# Reading a minibinder's interface with a FeoA domain

A cysteine sits among leucines and charged side chains on the surface we are studying, part of a FeoA domain protein from Planctomycetia. Facing it is a 64-residue minibinder with two helices.

Target sequence: MKAQTLAVQGEETGEMVPLSLLRVGETGCVGEVLGHVDLVHRLREMGFYDGAKVKMIRKGSPCIIGLAGQRLGFRCDDLARVLVRIPAMAS

Starting binder: PLSPAQRKRWRRATRERLAQTGADFAAAIRRTAERTGDLGAIRRLIDEFLTIKRMTLEVIEELQ

This is the structural model for those sequences.
Amino acid sequence: MKAQTLAVQGEETGEMVPLSLLRVGETGCVGEVLGHVDLVHRLREMGFYDGAKVKMIRKGSPCIIGLAGQRLGFRCDDLARVLVRIPAMAS
Amino acid sequence: PLSPAQRKRWRRATRERLAQTGADFAAAIRRTAERTGDLGAIRRLIDEFLTIKRMTLEVIEELQ
């Protein structure tokens, strides 16, 4: 199997990376949230559910994330546990 | 949950992005040192990257 999947062929091949590693302006879709059950529940209630669209607005302390049409501040260590699918169609 | 193949691709992509992030921080640190020499700003950049790196590596280890 190739190290990289031909991601332009479909949604089954999307790569997931920690949200904390998105570049400013990059958009992705939440695929999985890792961590202690309390953290996962809180993040999901704030809108980090499967398929939710997220955008990295500002890296820093706190990180500012575009989520559900709002700009919200999060700790960077929490965002490392939110895995997002990055669109394969980026040139 | 991720399949074994998906985990391998995820780990590789994540390591590549971590390396890119490290290069970006190194460039920012170099510019800060050259422009101002502000040791406080340099320390904050180092600490921010080390936090990102530590958390990223912890997640990679959890999903192996």

Every structure and outcome here comes from computation, not from an assay. Each candidate is compared with the working design, the best so far, and all mutations are in the binder.

## 1. R9M

Is R9M predicted to hold the target more firmly than the starting design does?

Result: No, about as firmly. Neither arginine nor methionine at this helix 1 position keeps a steady contact with the target, so removing the charge appears to cost little. R9 stays.

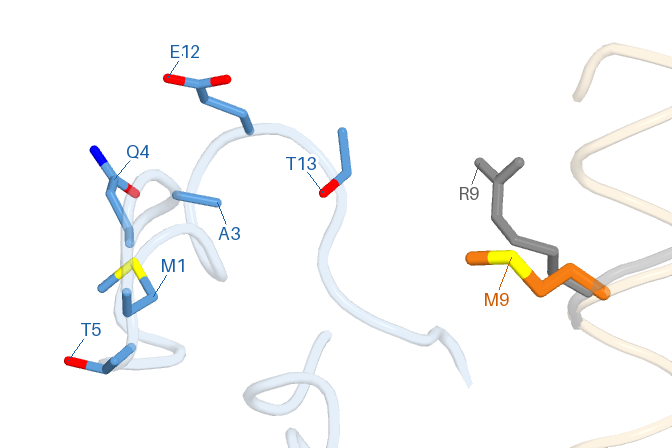
R9M, with the old side chain gray, the new one orange and target residues, including Q4, T5 and E12, blue. The close-ups each come from a single predicted structure, whose polar contacts are dashed; the description keeps to bonds found in a majority of the models.

## 2. M55A

Does M55A represent an improvement in predicted binding?

Result: Yes, a large one. On helix 2, M55 rests against the target's D77, while alanine only grazes D77 and A80. The binder's E48 also loses a hydrogen bond to the backbone of target G60.

How can less contact help? Plausibly, a long, nonpolar methionine crowds the charged aspartate, and a methyl group lets the helix settle. M55A enters the working design.

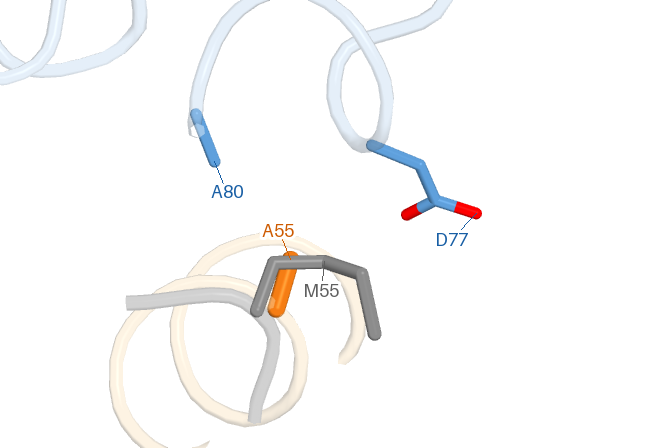
M55A beside target D77 and A80.

## 3. A13M+T51E

Does A13M+T51E show enhanced computed affinity over the working design?

Result: Yes, enhanced. On helix 1, M13 lies against target E15 as alanine did, though it has more surface to offer. On helix 2, position 51 trades a light touch on target D77 for light touches on S61 and C76. The mutations arrive together, so neither can claim the gain, and both are carried forward.

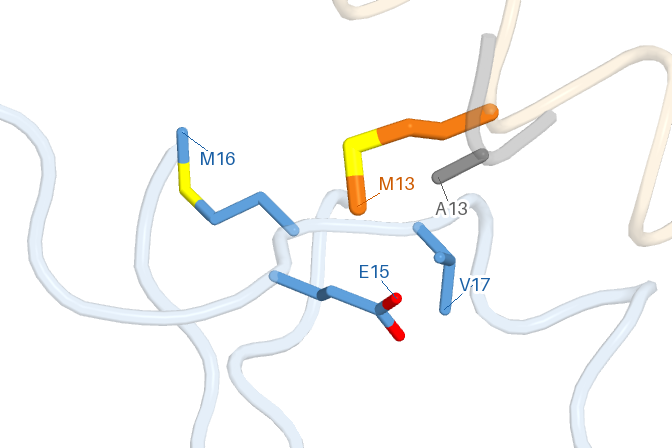
A13M beside target E15, M16 and V17.

## 4. T21S+I52V

Can we order T21S+I52V and expect to keep binding?

Result: No, predicted binding drops sharply. T21 hydrogen-bonds to target K59, whereas serine merely brushes K59 and L21. I52 sits against the target's cysteine, C76, whereas valine only skims it, S20 and L21.

Each side chain is one carbon smaller, which seems to loosen the fit on both helices, though we cannot divide the blame. Neither mutation is kept.

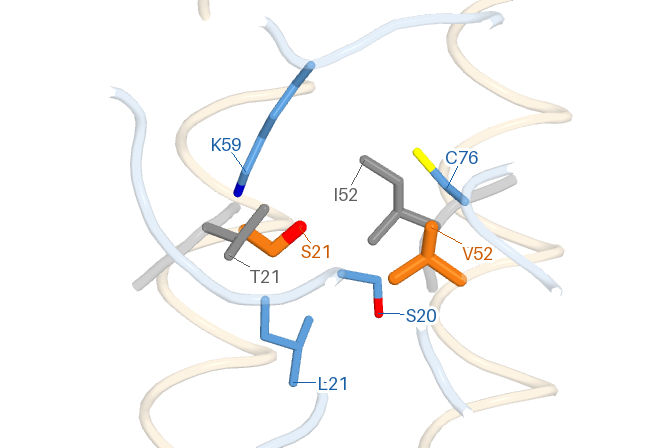
T21S+I52V with target S20, L21, K59 and C76.

## 5. T21H

What do you think: does T21H leave the target more firmly bound in the model?

Result: No, less firmly. Histidine keeps a hydrogen bond to target K59 and adds packing against L21, so the contacts do not explain the decline. Perhaps the ring fits less comfortably than compact threonine. T21 stays.

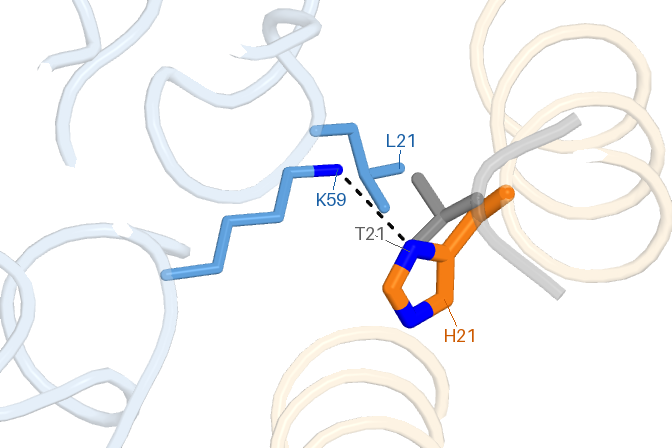
T21H beside target L21 and K59.

## 6. R17Y

Is R17Y an improvement in modelled binding?

Result: No, a large regression. R17, on helix 1, does two jobs: it lies along target V17 and L21, and its positive tip forms a salt bridge with E26. Tyrosine has neither the charge nor the flexibility, a likely reason for the loss. The candidate cannot be placed reliably on the target, so its contacts are unknown. R17 stays.

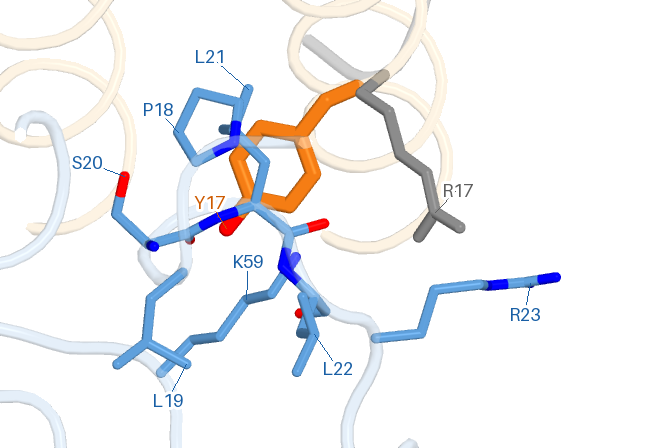
R17Y laid onto the earlier design's pose, near target P18, L21 and R23.

## 7. R17F+I52Q

Is affinity predicted to rise with R17F+I52Q?

Result: No, it is greatly diminished. Again no trustworthy binding arrangement emerges. Phenylalanine cannot replace the salt bridge to target E26, and glutamine puts a polar amide where isoleucine meets target C76. Either could do harm, and the working design takes neither.

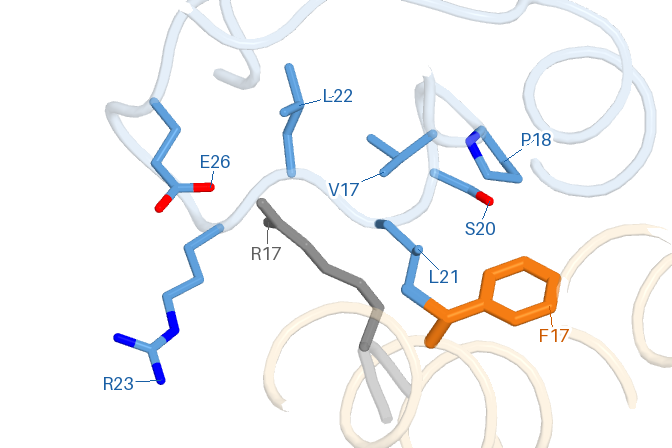
R17F with target V17, L21 and E26.

## 8. W10I

Can we order W10I without expecting to lose binding?

Result: Yes, binding is predicted to improve. In the working design, W10 on helix 1 leans on target P18. Isoleucine engages M16 and L83 instead, while the binder's L18 eases away from target L21. A smaller, branched side chain may nest against those two nonpolar residues better than a broad ring can. W10I joins the working design.

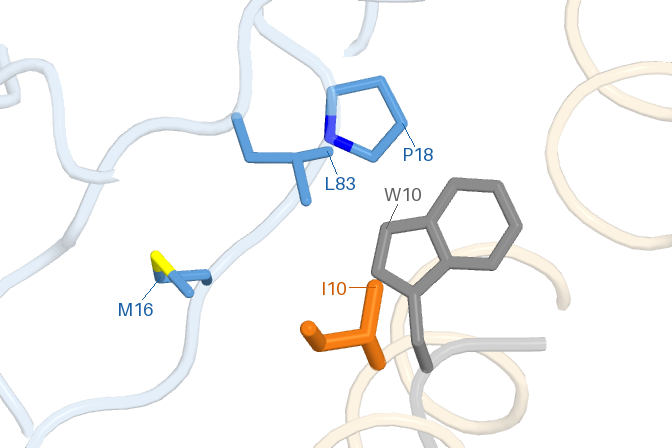
W10I among target M16, P18 and L83.

## 9. R17L

Would you expect R17L to grip the target more firmly than the working design?

Result: No, the predicted grip is far weaker. Here R17 touches target L21, hydrogen-bonds to its backbone and pairs with E26. Leucine can supply neither polar interaction, and the candidate's placement is uncertain. Both aromatic and aliphatic replacements fare badly, suggesting that nonpolar surface cannot stand in for arginine's reach and charged tip. R17 remains.

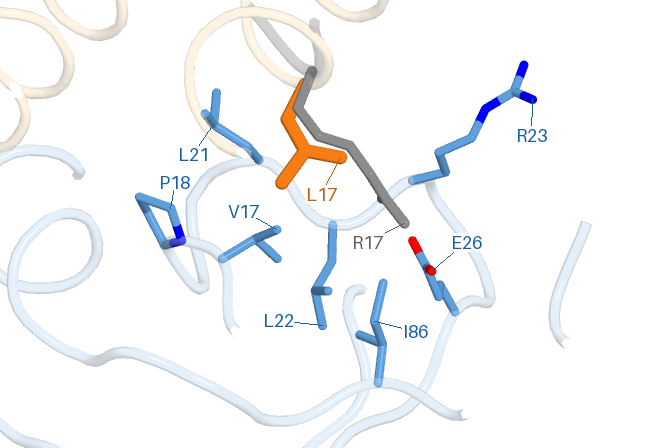
R17L laid onto the earlier design's pose, near target V17, L21 and E26.

## 10. E51I

Does E51I improve computed binding?

Result: No, it is neither better nor worse. Both side chains only graze target S61 and C76, and glutamate's light touch on D77 disappears. Elsewhere, binder E48 loses its packing and backbone hydrogen bond with target S61, and binder R54 loses its salt bridge to D77. Those links, and the charge at 51, appear dispensable here. E51 stays.

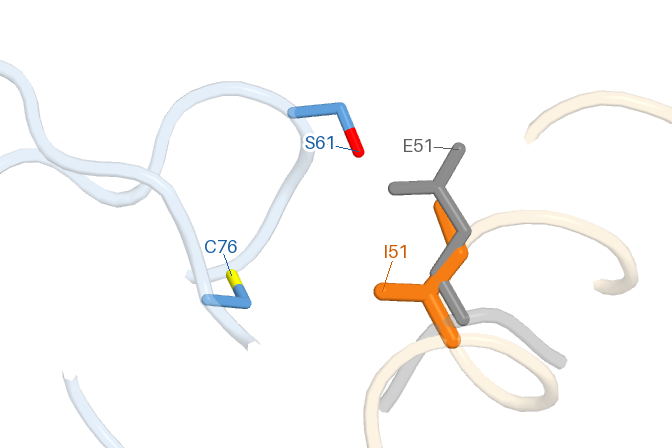
E51I beside target S61 and C76.

## 11. E62L

Does E62L show enhanced affinity in the prediction?

Result: No, comparable. Near the end of helix 2, E62 forms a salt bridge with target R81, which leucine hardly reaches. Binder E48 also stops packing against target S61. The bridge may be cheap to lose because exposed ion pairs compete with water, and binder E58 also pairs with R81. E62 stays.

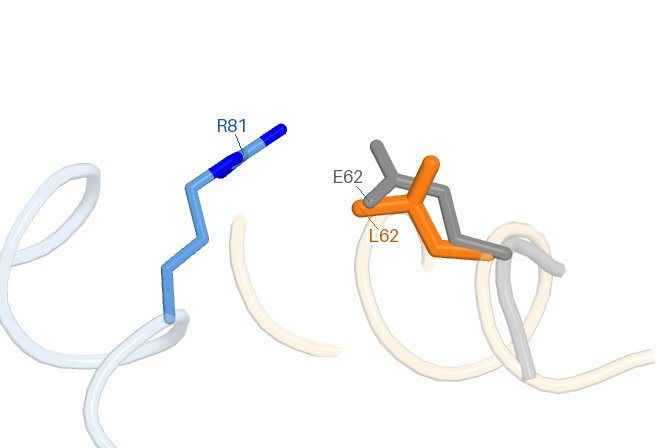
E62L beside target R81.

## 12. L18M

Is L18M safe to order, as far as predicted binding goes?

Result: Yes, binding is expected to hold steady. Leucine and methionine both make glancing contact with target L21, so this looks like a mild exchange of nonpolar residues. The bridge from binder R54 to target D77 disappears, again without evident cost. With nothing gained, L18 stays.

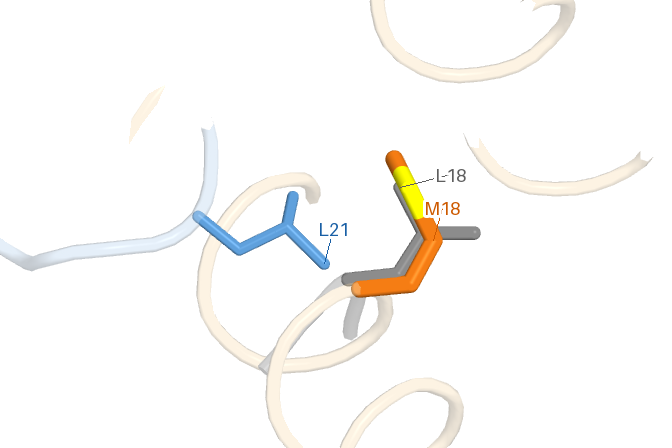
L18M beside target L21.

## 13. V59Y+E62Y

I'm curious: does V59Y+E62Y leave the target more firmly bound in the model?

Result: No, far less firmly. V59 on helix 2 rests on target A80, while tyrosine spreads across P18, L34, A80 and L83. Y62 gives up the bridge to target R81 and finds no steady partner.

The rest of the binder adjusts. T21 and A55 gain packing on target K59 and C76, respectively, but E48 loses its hydrogen bond to target S61, and E58 leaves R81 and lies near the like-charged D77. Added bulk may be displacing the helix, though this pair isolates neither mutation. Both are dropped.

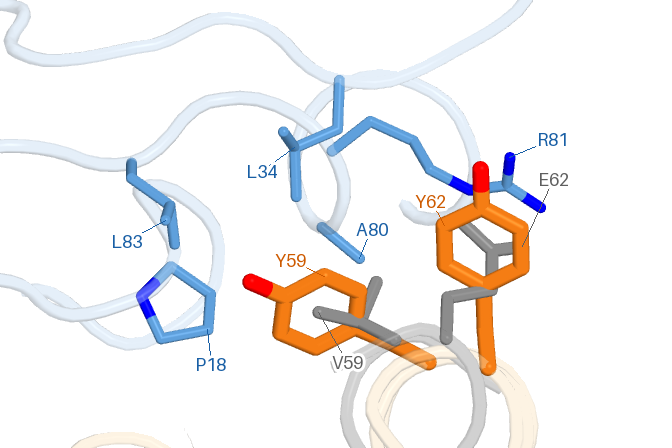
V59Y+E62Y with target P18, L34, A80, R81 and L83.

## 14. V59W

Does V59W represent a predicted improvement?

Result: No, a large regression. Where valine meets target A80, tryptophan also reaches P18, L34, R81 and L83, and binder L18 regains packing on target L21. Yet binder R54 and E58 lose their salt bridges to D77 and R81.

This time position 59 alone is responsible. A large ring probably wedges helix 2 out of its preferred position, however many neighbours it touches. V59 stays.

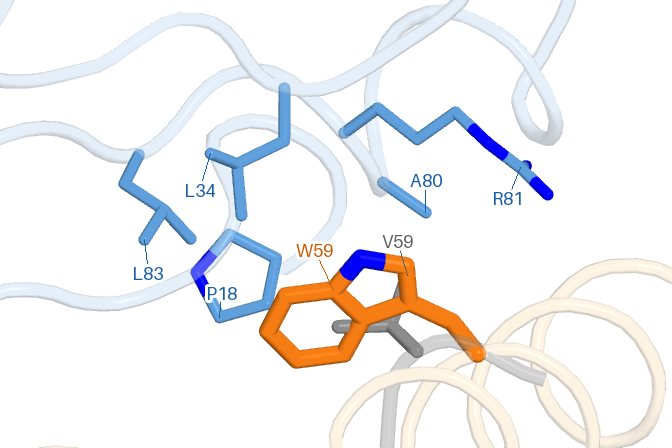
V59W among target P18, L34, A80, R81 and L83.

## 15. L18Q+F25M

Does L18Q+F25M enhance modelled affinity?

Result: No, it is diminished. Q18 brushes target L21 much as leucine does. Further along helix 1, F25 lies against target K59, a contact methionine fails to maintain, and binder E51 ends up close to the negative charge of target D77. Losing a flat ring against the lysine is a plausible cause, but the polar glutamine may contribute. Neither is kept.

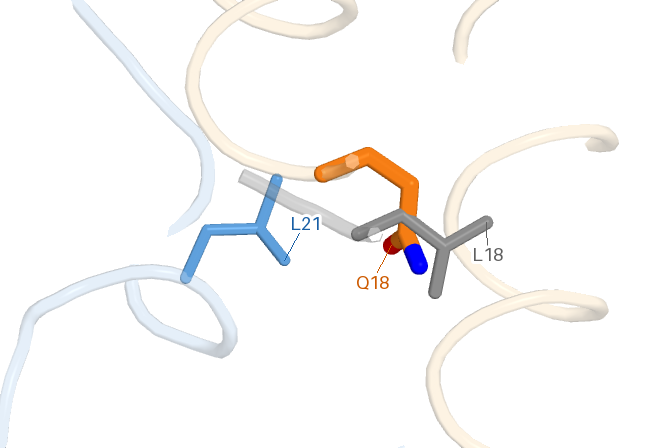
L18Q beside target L21.

## 16. E58W

Can we order E58W without a predicted loss of binding?

Result: Yes, computed binding holds steady. Tryptophan replaces the salt bridge to target R81 with packing against that arginine, and binder E62 loses its bridge too. The ring may compensate, or the bridges may contribute little. E58 stays.

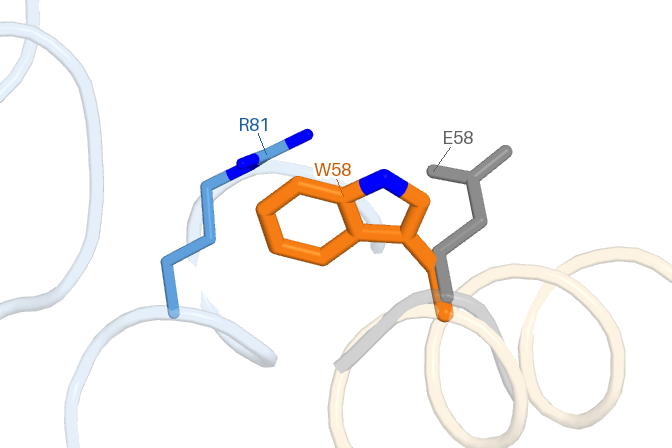
E58W beside target R81.

## What this target wants

The best design carries W10I+A13M+T51E+M55A. It is predicted to bind far better than the start, with a confidently modelled interface.

Final binder: PLSPAQRKRIRRMTRERLAQTGADFAAAIRRTAERTGDLGAIRRLIDEFLEIKRATLEVIEELQ

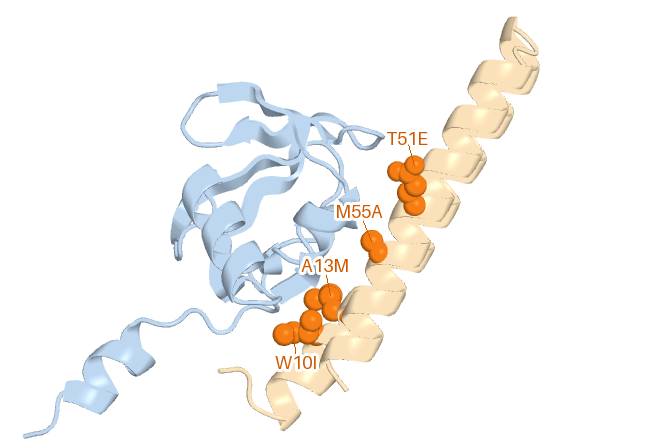
The final complex, with the target pale blue, the binder pale orange and side chains that differ from the start as orange spheres.

On helix 1, the predictions most clearly favor arginine at 17, reaching target E26 and the backbone of L21. They prefer isoleucine to tryptophan at 10, against target M16 and L83, and threonine to histidine at 21, beside K59. M13 against target E15 and V17, and F25 against K59, also look favorable, though only paired mutations test them.

On helix 2, they favor modest nonpolar side chains: alanine at 55 against target D77, valine at 59 against A80 and, on paired evidence, isoleucine at 52 against C76. Positions 51, 58 and 62 each tolerate an uncharged replacement. So does position 9 on helix 1 in the starting design, although R9 pairs with target E15 in the final one.

The predictions argue against replacing R17, placing bulk at 55 or 59, or trimming 21 and 52 together. On this surface, they appear to favor a side chain that fits its space over one that touches more residues.